Mutating a minibinder against an SCP domain-containing protein

The target is an SCP domain-containing protein from Mucoromycota, or possibly one domain of it: MRNSSSQAQLVLKLHNKYRAIHHAPALTWSSKLASSAHAWASQCDFKHSGDRYGENLALGYKDWNAAVGAWYDEGKHYNYNKGGFSIATGHFTQVVWKSTKQLGCAAVTCPKLGGTYYVCQYNPPGNVIDVHNAAFKRNVLKP

The starting design is an 89-residue minibinder: VPTFDAERSRLHQLGAPDPNGFQLVMTIEGETVTVTYEFSPEQRAEVQRILDRLNEIADEETEATDAESRALLARLVELAEQSPILSAQ

The predicted pose of the binder on its target:
């Protein structure tokens, strides 16, 4: 059985690798967010928790490297000049959101969902929708 | 004109799963798994139109586009407050 601390270190390292590419400060781990993410993942309901944190979900990936990679790879279609939220890029923009400071994640095997359920929570939340996409332009920097 | 803040965090997560539902396509060891976040068709269409318009006018900073942007954001807040998924917090 894998040590949950080693998975926490891996998922944090993956986020911070991608964030460095986009000039975003490194996240720090939050045990509060990790506990919240674990509680939600344990319900095995593939939907957002409705909590006040930012949140990325993934289902059925082999490991954290694959899940975080898939979130980040959405960025290949992101328009940095316009910014903004879209379903196609929303996981990427949260991963690299400059003003987000804390990360907490959990992965839970969910047989009824057909795979491992990955939940990451972010504080302060990213993907803030505002006039002229100002928050996106400030927080999602090109490489 | 309403403003967004951290108390509206679920709106800035509209991609996964926005209470209007969206498809995520994932590959697991060579197999494609499609996960759909479900919206009502009406809610999905309106939210998508709002987001598209916000992005279309994002670089046009005039009094008219300011006013339109604020109206679109107010409508988005209204829809979010009516959604069963968003209201379940």
């Amino acid at each position: 059985m894998r040590n949950s601390s080693s998975q926490a270190q891996l998922v944090l390292k993956l986020h911070n690798k991608y964030r460095a590419i986009h000039h975003a400060p490194a996240l720090t781990w939050s045990s509060k967010l990790a506990s919240s993410a674990h509680a939600w993942a344990s319900q095995c309901d593939f939907k957002h928790s409705g909590d006040r944190y930012g949140e990325n979900l993934a289902l059925g990936y082999k490991d954290w490297n694959a899940a975080v990679g898939a979130w980040y790879d959405e960025g290949k279609h992101y328009n940095y000049n316009k910014g903004g939220f879209s379903i196609a890029t929303g996981h990427f923009t949260q991963v690299v959101w400059k003003s987000t400071k804390q990360l907490g994640c959990a992965a839970v095997t969910c047989p009824k969902l057909g795979g491992t359920y990955y939940v990451c929570q972010y504080n302060p939340p990213g993907n803030v929708i505002d006039v002229h996409n100002a928050a996106f332009k400030r927080n999602v920097l090109k490489p | 004109v309403p403003t967004f803040d951290a108390e509206r965090s679920r709106l800035h997560q509209l991609g996964a799963p926005d209470p209007n539902g969206f498809q995520l396509v994932m590959t697991i060891e060579g197999e494609t798994v499609t996960v759909t976040y479900e919206f009502s068709p009406e809610q999905r269409a309106e939210v998508q139109r709002i987001l598209d318009r916000l992005n279309e006018i994002a670089d046009e900073e005039t009094e008219a586009t300011d006013a339109e942007s604020r109206a679109l954001l107010a409508r988005l807040v209204e829809l979010a407050e009516q959604s069963p998924i968003l209201s379940a917090q």

The site is mostly loops. The binder's first helix and the loop after it lie against target Lys82, Phe85, His132, Asn133 and Lys137, while its second helix covers target Ile129 to Val131. From the binder's strands, Phe22 reaches target Ile87 and Gln89 the backbone of target Gly50. Every structure and outcome here is computed, and none is measured. All mutations are in the binder, and each mutant is compared with the baseline, the best design up to that point.

p.Gln13Asn + p.Phe22Asp + p.Thr27Trp + p.Gln89Asn is predicted to make the binder neither tighter nor looser than the starting design. Positions 13 and 27 make no lasting contact before or after. Asp22 gives up the ring that rests on target Ile87, and the shorter Asn89 loses the hydrogen bond to target Gly50. The binder shifts, which may offset these losses. The baseline stays.

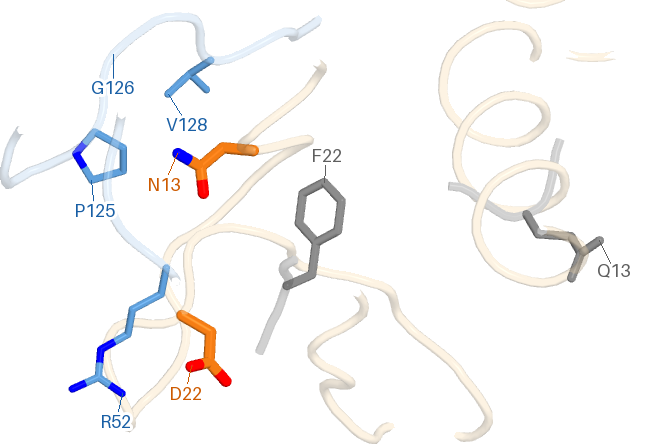
p.Gln13Asn + p.Phe22Asp, with the old binder laid onto the new pose, old side chains in gray, new ones in orange, and target Arg52, Pro125, Gly126 and Val128 in blue. Throughout, dashed lines are the polar contacts of just the one model drawn; a bond that most other predictions lack is treated as absent in the text.

Of the baseline and the p.Asp66Thr mutant, the better predicted binder is the mutant. Asp66, in the second helix, only grazes target Val131 and His132, whereas the threonine hydrogen-bonds to that histidine. The binder also resettles, bringing its Leu11 onto target Leu59 and taking its Arg70 off target Val131. A small, neutral hydroxyl side chain plausibly suits this partly hydrophobic spot better than a carboxylate. Thr66 is carried forward.

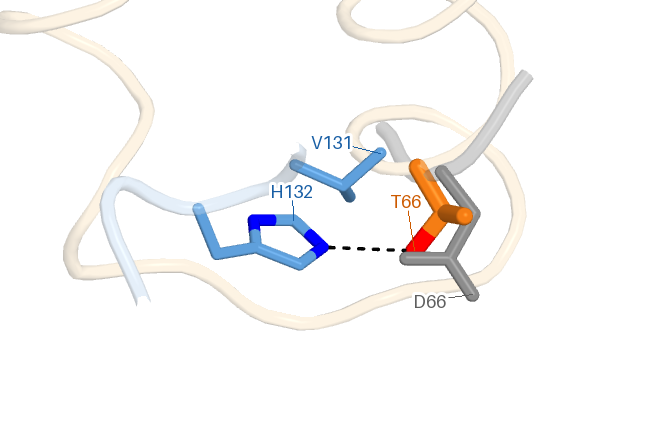
p.Asp66Thr beside target Val131 and His132.

With p.Ala58Thr, the computed strength of binding shrinks. Ala58, at the end of the first helix, fits against target His132 and Asn133, its backbone bonded to target Lys137. Threonine keeps all this and adds hydrogen bonds to target Lys82, His132 and Lys137, so the contacts do not explain the loss. A beta-branched residue may sit poorly in this snug helical position. Alanine stays.

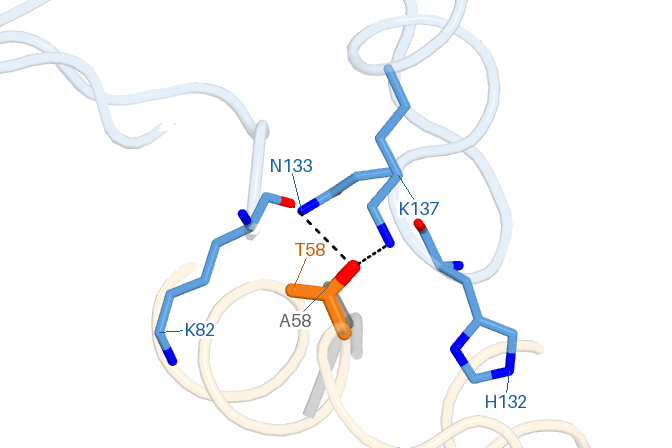
p.Ala58Thr among target Lys82, His132, Asn133 and Lys137.

The predicted outcome for p.Ala16Leu is a wash. Ala16, in the first strand, brushes target Leu57 and His91, and leucine just as lightly brushes target Ile87 and His91. The extra hydrophobic bulk apparently finds nowhere to bury itself, and the mutation is not kept.

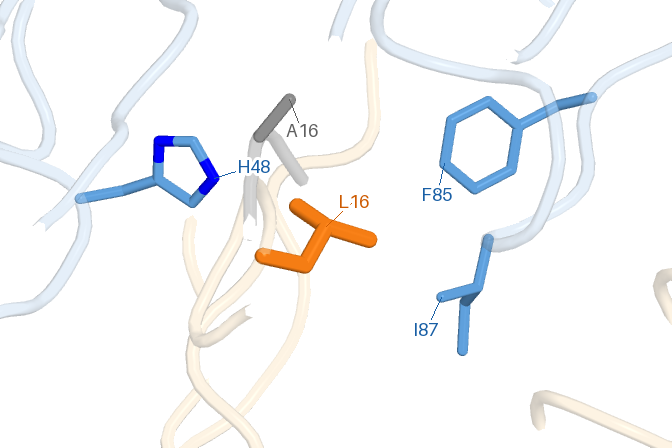
p.Ala16Leu near target His48, Phe85 and Ile87, with the old binder laid onto the new pose.

p.His12Arg + p.Gln13Met + p.Ala16Asp + p.Pro19Glu is expected to make the binder far tighter. In the baseline, neither His12 nor Gln13 holds the target. Now the pose changes and the first strand lies along the target's Pro125 to Ile129 loop. Arg12 rests on target Pro125 and Val128 and hydrogen-bonds to the backbone of target Arg52 and Tyr53, while Met13 settles against the hydrophobic target Phe85 and Ile129. Main-chain hydrogen bonds join binder Met13 to target Asn127 and binder Leu11 to target Ile129, much as in a beta sheet.

Further along, Asp16 has no steady partner, and Glu19 lies on target Ile87 where the proline only grazes target Phe46. Some older contacts go, including that of binder Val25 with target Pro125. The strand pairing is a likely source of the gain, but no single mutation can be credited. All four enter the baseline.

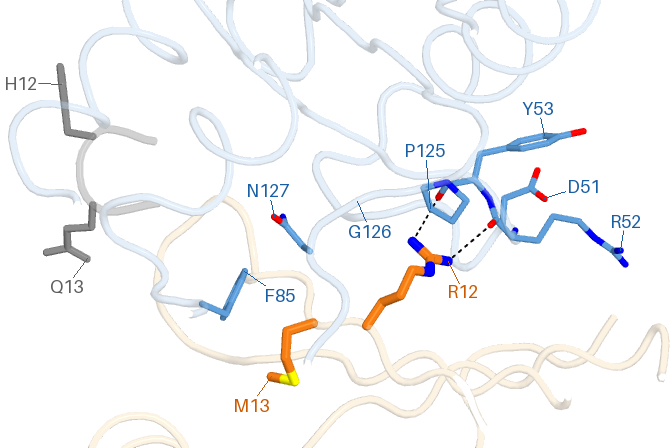
p.His12Arg + p.Gln13Met near target Arg52, Tyr53, Phe85, Pro125 and Asn127, with the old binder laid onto the new pose.

Between the baseline and the p.Ser87Gln mutant, the prediction strongly favors the baseline. Ser87, in the last strand, hydrogen-bonds to the backbone of target Gly50, while glutamine merely skims target Ser49. Binder Pro17 also leaves target Lys47 and Leu57, and binder Phe22 leaves target Phe85. The close approach to the target backbone probably calls for a short side chain. Serine stays.

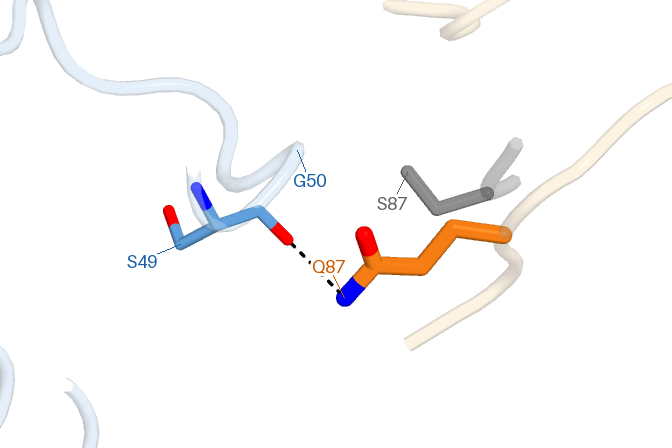
p.Ser87Gln beside target Ser49 and Gly50.

With p.Ser69Ala, the modelled strength of binding holds about level. Both residues lie against target Val131 from the second helix, so the hydroxyl seems dispensable in this background. The baseline is unchanged.

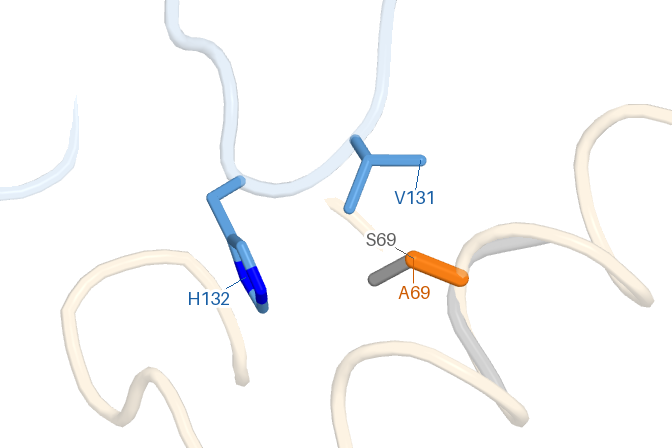
p.Ser69Ala beside target Val131 and His132.

The computed outcome for p.Arg44Val is a gain. Neither arginine nor valine at this position in the first helix engages the target, so the contacts offer no explanation, and the effect may lie within the binder. Val44 is carried forward.

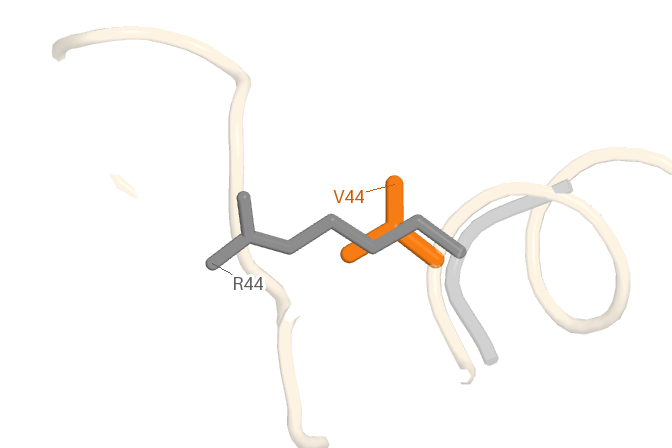
p.Arg44Val, with no target residue close enough to be drawn.

p.Ser69Ala, now made alongside Val44, is predicted to leave the binder far looser. Alanine still meets target Val131, but packing is lost elsewhere: binder Leu11 with target Ile129, binder Pro17 with target Lys47, and binder Gln89 with target Asp51. Since the same mutation is neutral on the earlier baseline, local chemistry cannot readily account for this. It is not kept.

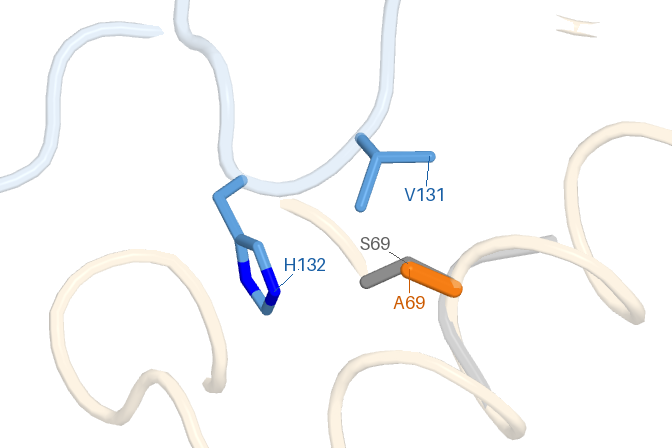
p.Ser69Ala with target Val131 and His132.

Of the baseline and the p.Leu11Ile + p.Arg12Glu + p.Pro17Tyr + p.Glu60Pro mutant, the baseline is by far the better predicted binder. The pose shifts and the first strand loses its grip. Ile11 lacks the main-chain bond to target Ile129, and Glu12 keeps none of the arginine's contacts, as one might expect of a carboxylate that cannot donate to backbone carbonyls. Tyr17 trades target Phe46, Lys47 and Leu57 for target Ile87, while position 60 stays peripheral. The lost pairing probably matters, though the blame cannot be divided. None of the four is kept.

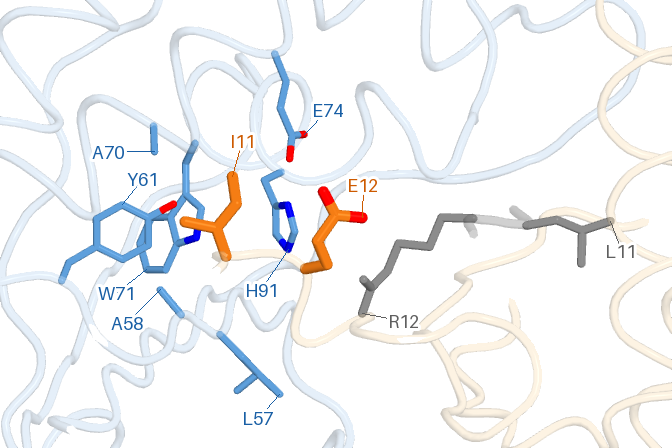
p.Leu11Ile + p.Arg12Glu near target Leu57, Tyr61, Trp71, Glu74 and His91, with the old binder laid onto the new pose.

With p.Glu61Pro, predicted binding weakens sharply. Glu61, in the loop between the helices, lies on target His132 and forms a salt bridge with target Lys137. Proline keeps the packing but has no charge to offer, and binder Pro17 also slips off target Lys47. The missing salt bridge and a stiffer loop could both contribute. Glutamate stays.

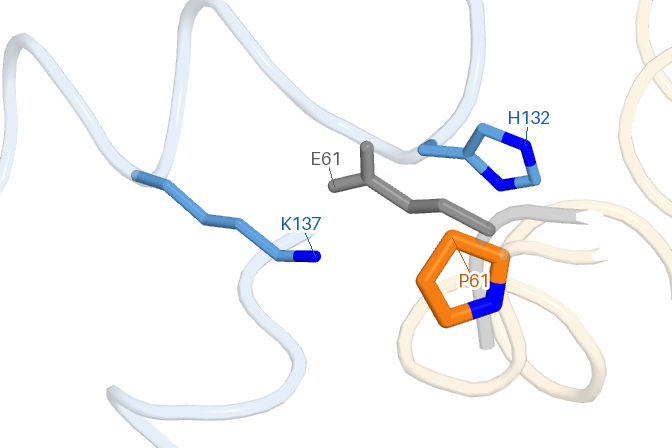
p.Glu61Pro beside target His132 and Lys137.

The modelled outcome for p.Ala88Glu is a large loss. Neither residue makes a steady contact from this spot in the last strand, yet binder Pro17 comes away from target Phe46, Lys47 and Leu57. Repulsion from nearby target Asp51 is conceivable, but no direct contact explains the result. Alanine stays.

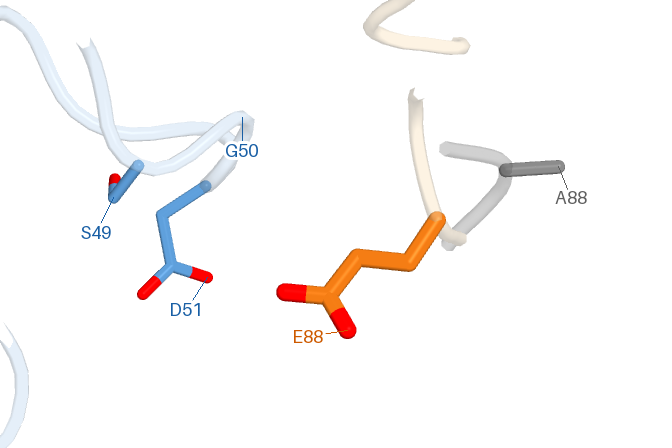
p.Ala88Glu near target Ser49, Gly50 and Asp51.

p.Thr36Ile + p.Asn55Ser + p.Glu61Met is expected to make the binder far looser. In the baseline, Thr36 of the third strand hydrogen-bonds to the backbone of target Gly50, Asn55 of the first helix bridges the backbone of target Phe85 and target Asn133, and Glu61 pairs with target Lys137. The mutant cannot be placed reliably, so its contacts are unknown. Removing a hydroxyl, an amide and a charge presumably undoes several polar anchors at once. The baseline stands.

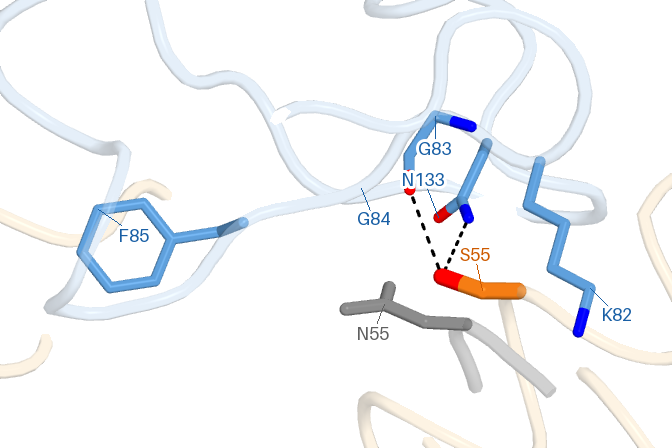
p.Asn55Ser with target Lys82, Gly83, Gly84, Phe85 and Asn133.

Between the baseline and the p.Glu56Val + p.Ala58Gly + p.Asp59Arg + p.Glu61Gln mutant, the baseline is much the better computed binder. Its Glu56 backbone and Asp59 carboxylate hold target Lys82, and its Ala58 backbone and Glu61 carboxylate hold target Lys137. No trustworthy complex emerges for the mutant. Removing acids and adding an arginine opposite these lysines is probably unfavorable, and glycine may fray the helix end. The set is dropped.

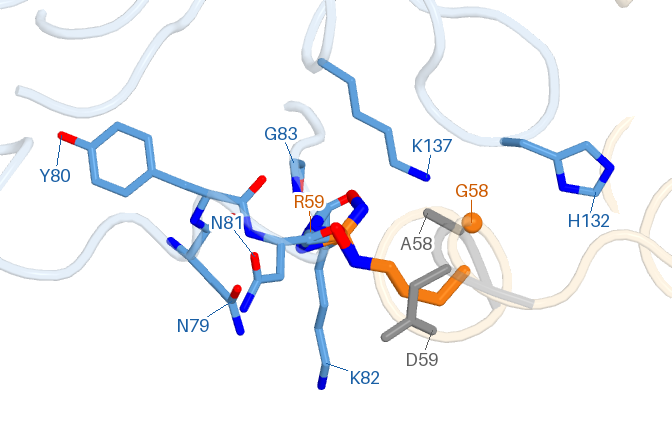
p.Ala58Gly + p.Asp59Arg with target Asn79 to Gly83, His132 and Lys137.

With p.Leu14Met + p.Leu24Phe + p.Ala58Gly + p.Thr66Ile, the predicted strength of binding falls steeply. In the baseline, Leu14 rests on target His48, Leu24 grazes target Ile129, Ala58 nestles among target Lys82, His132 and Asn133, and Thr66 hydrogen-bonds to target His132. The mutant's placement is again too uncertain to read. Losing the alanine methyl and the threonine hydroxyl may hurt, but neither change is isolated. The baseline stays.

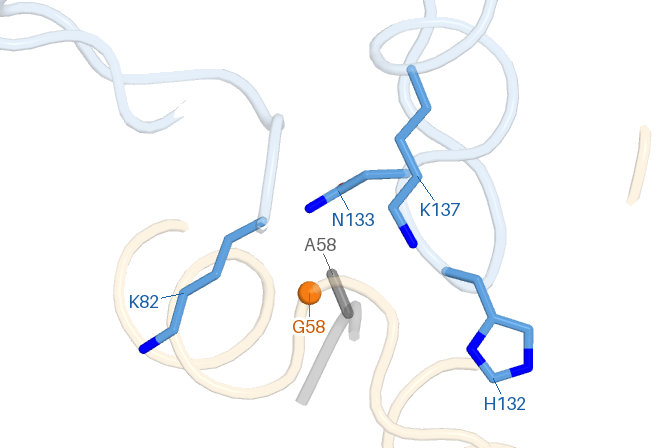
p.Ala58Gly among target Lys82, His132, Asn133 and Lys137.

The predicted outcome for p.Gln23Leu + p.Gly30Asp + p.Ser69Ala is a gain. Gln23, in the second strand, only skims target His48 and Gly50, whereas leucine lies against target Lys47, presumably along its aliphatic stem. Loop position 30 remains out of contact, and Ala69 meets target Val131 as serine does. Elsewhere, binder Asp16 now hydrogen-bonds to target His48 and His91, and binder Leu24 reaches target Ile87, while binder Gly15 and Pro17 give up contacts with target Phe46 to His48. This rearrangement may underlie the gain, though it cannot be assigned to one mutation. All three are carried forward.

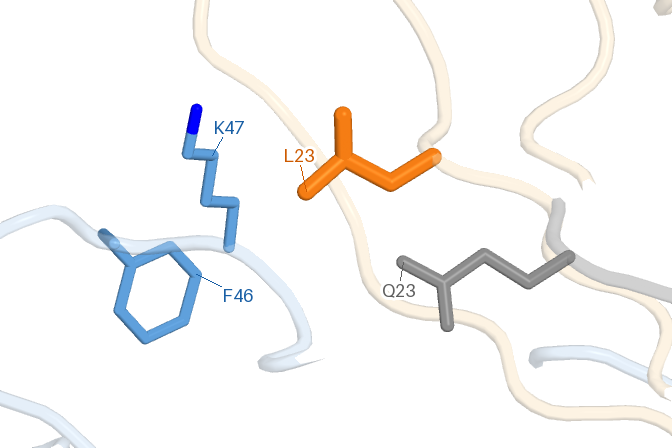
p.Gln23Leu beside target Phe46 and Lys47, with the old binder laid onto the new pose.

p.Arg12Phe + p.Glu56Leu + p.Leu76Arg is computed to make the binder far looser. Phe12 cannot reproduce the arginine's hydrogen bond to the backbone of target Arg52 and only brushes target Gly126 to Val128. Leu56 preserves the backbone bond to target Lys82, and Arg76, in the second helix, makes fuller contact with target Ile129. Binder Leu11, however, stops packing on that isoleucine, and binder Asp16 loses target His48 and His91. Replacing Arg12 is a reasonable suspect, as is crowding by Arg76. None is kept.

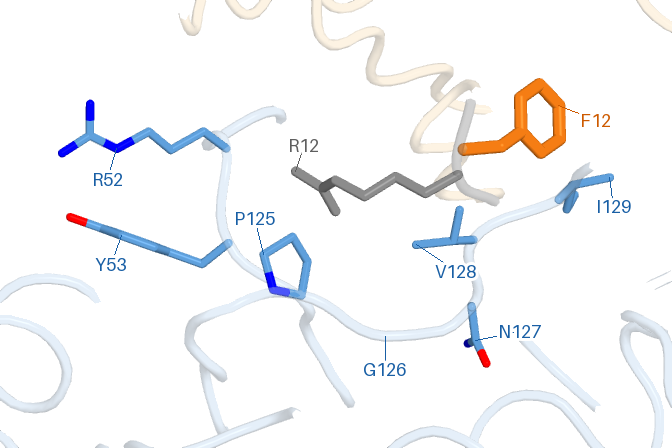
p.Arg12Phe with target Arg52, Tyr53 and Pro125 to Ile129.

The best design overall carries p.His12Arg + p.Gln13Met + p.Ala16Asp + p.Pro19Glu + p.Gln23Leu + p.Gly30Asp + p.Arg44Val + p.Asp66Thr + p.Ser69Ala. It is predicted to bind far better than the start, with a confidently modelled interface. Its sequence is: VPTFDAERSRLRMLGDPDENGFLLVMTIEDETVTVTYEFSPEQVAEVQRILDRLNEIADEETEATTAEARALLARLVELAEQSPILSAQ

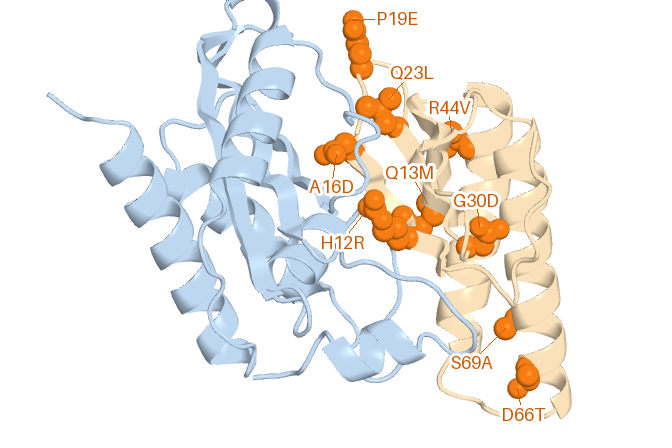
The whole final complex, with the target in pale blue, the binder in pale orange and the side chains that differ from the start as orange spheres.

Against this target, the predictions favor a first strand that pairs, through binder Leu11 and Met13, with the backbone of target Asn127 to Ile129. That arrangement goes with a long hydrogen-bond donor at binder position 12, a flexible hydrophobic residue at 13 for target Phe85 and Ile129, and an aspartate at 16 for target His48 and His91. A leucine at 23 suits target Lys47. These preferences all come from grouped mutations, so they are best taken as a set.

Around that strand, the predictions favor short hydroxyl side chains at binder position 66 for target His132, and at 87, and probably 36, for the backbone of target Gly50. They also favor a small alanine at 58 and a glutamate at 61 facing target Lys137, with less direct support for keeping binder Asn55 and Asp59. The changes to avoid are longer side chains at 87 or an acid at 88, branching at 58, stripping the acidic loop that faces the target's lysines, and combinations that replace Arg12 or put glycine at 58. Alanine at 69 fares differently in each background and needs to be judged afresh in any new one.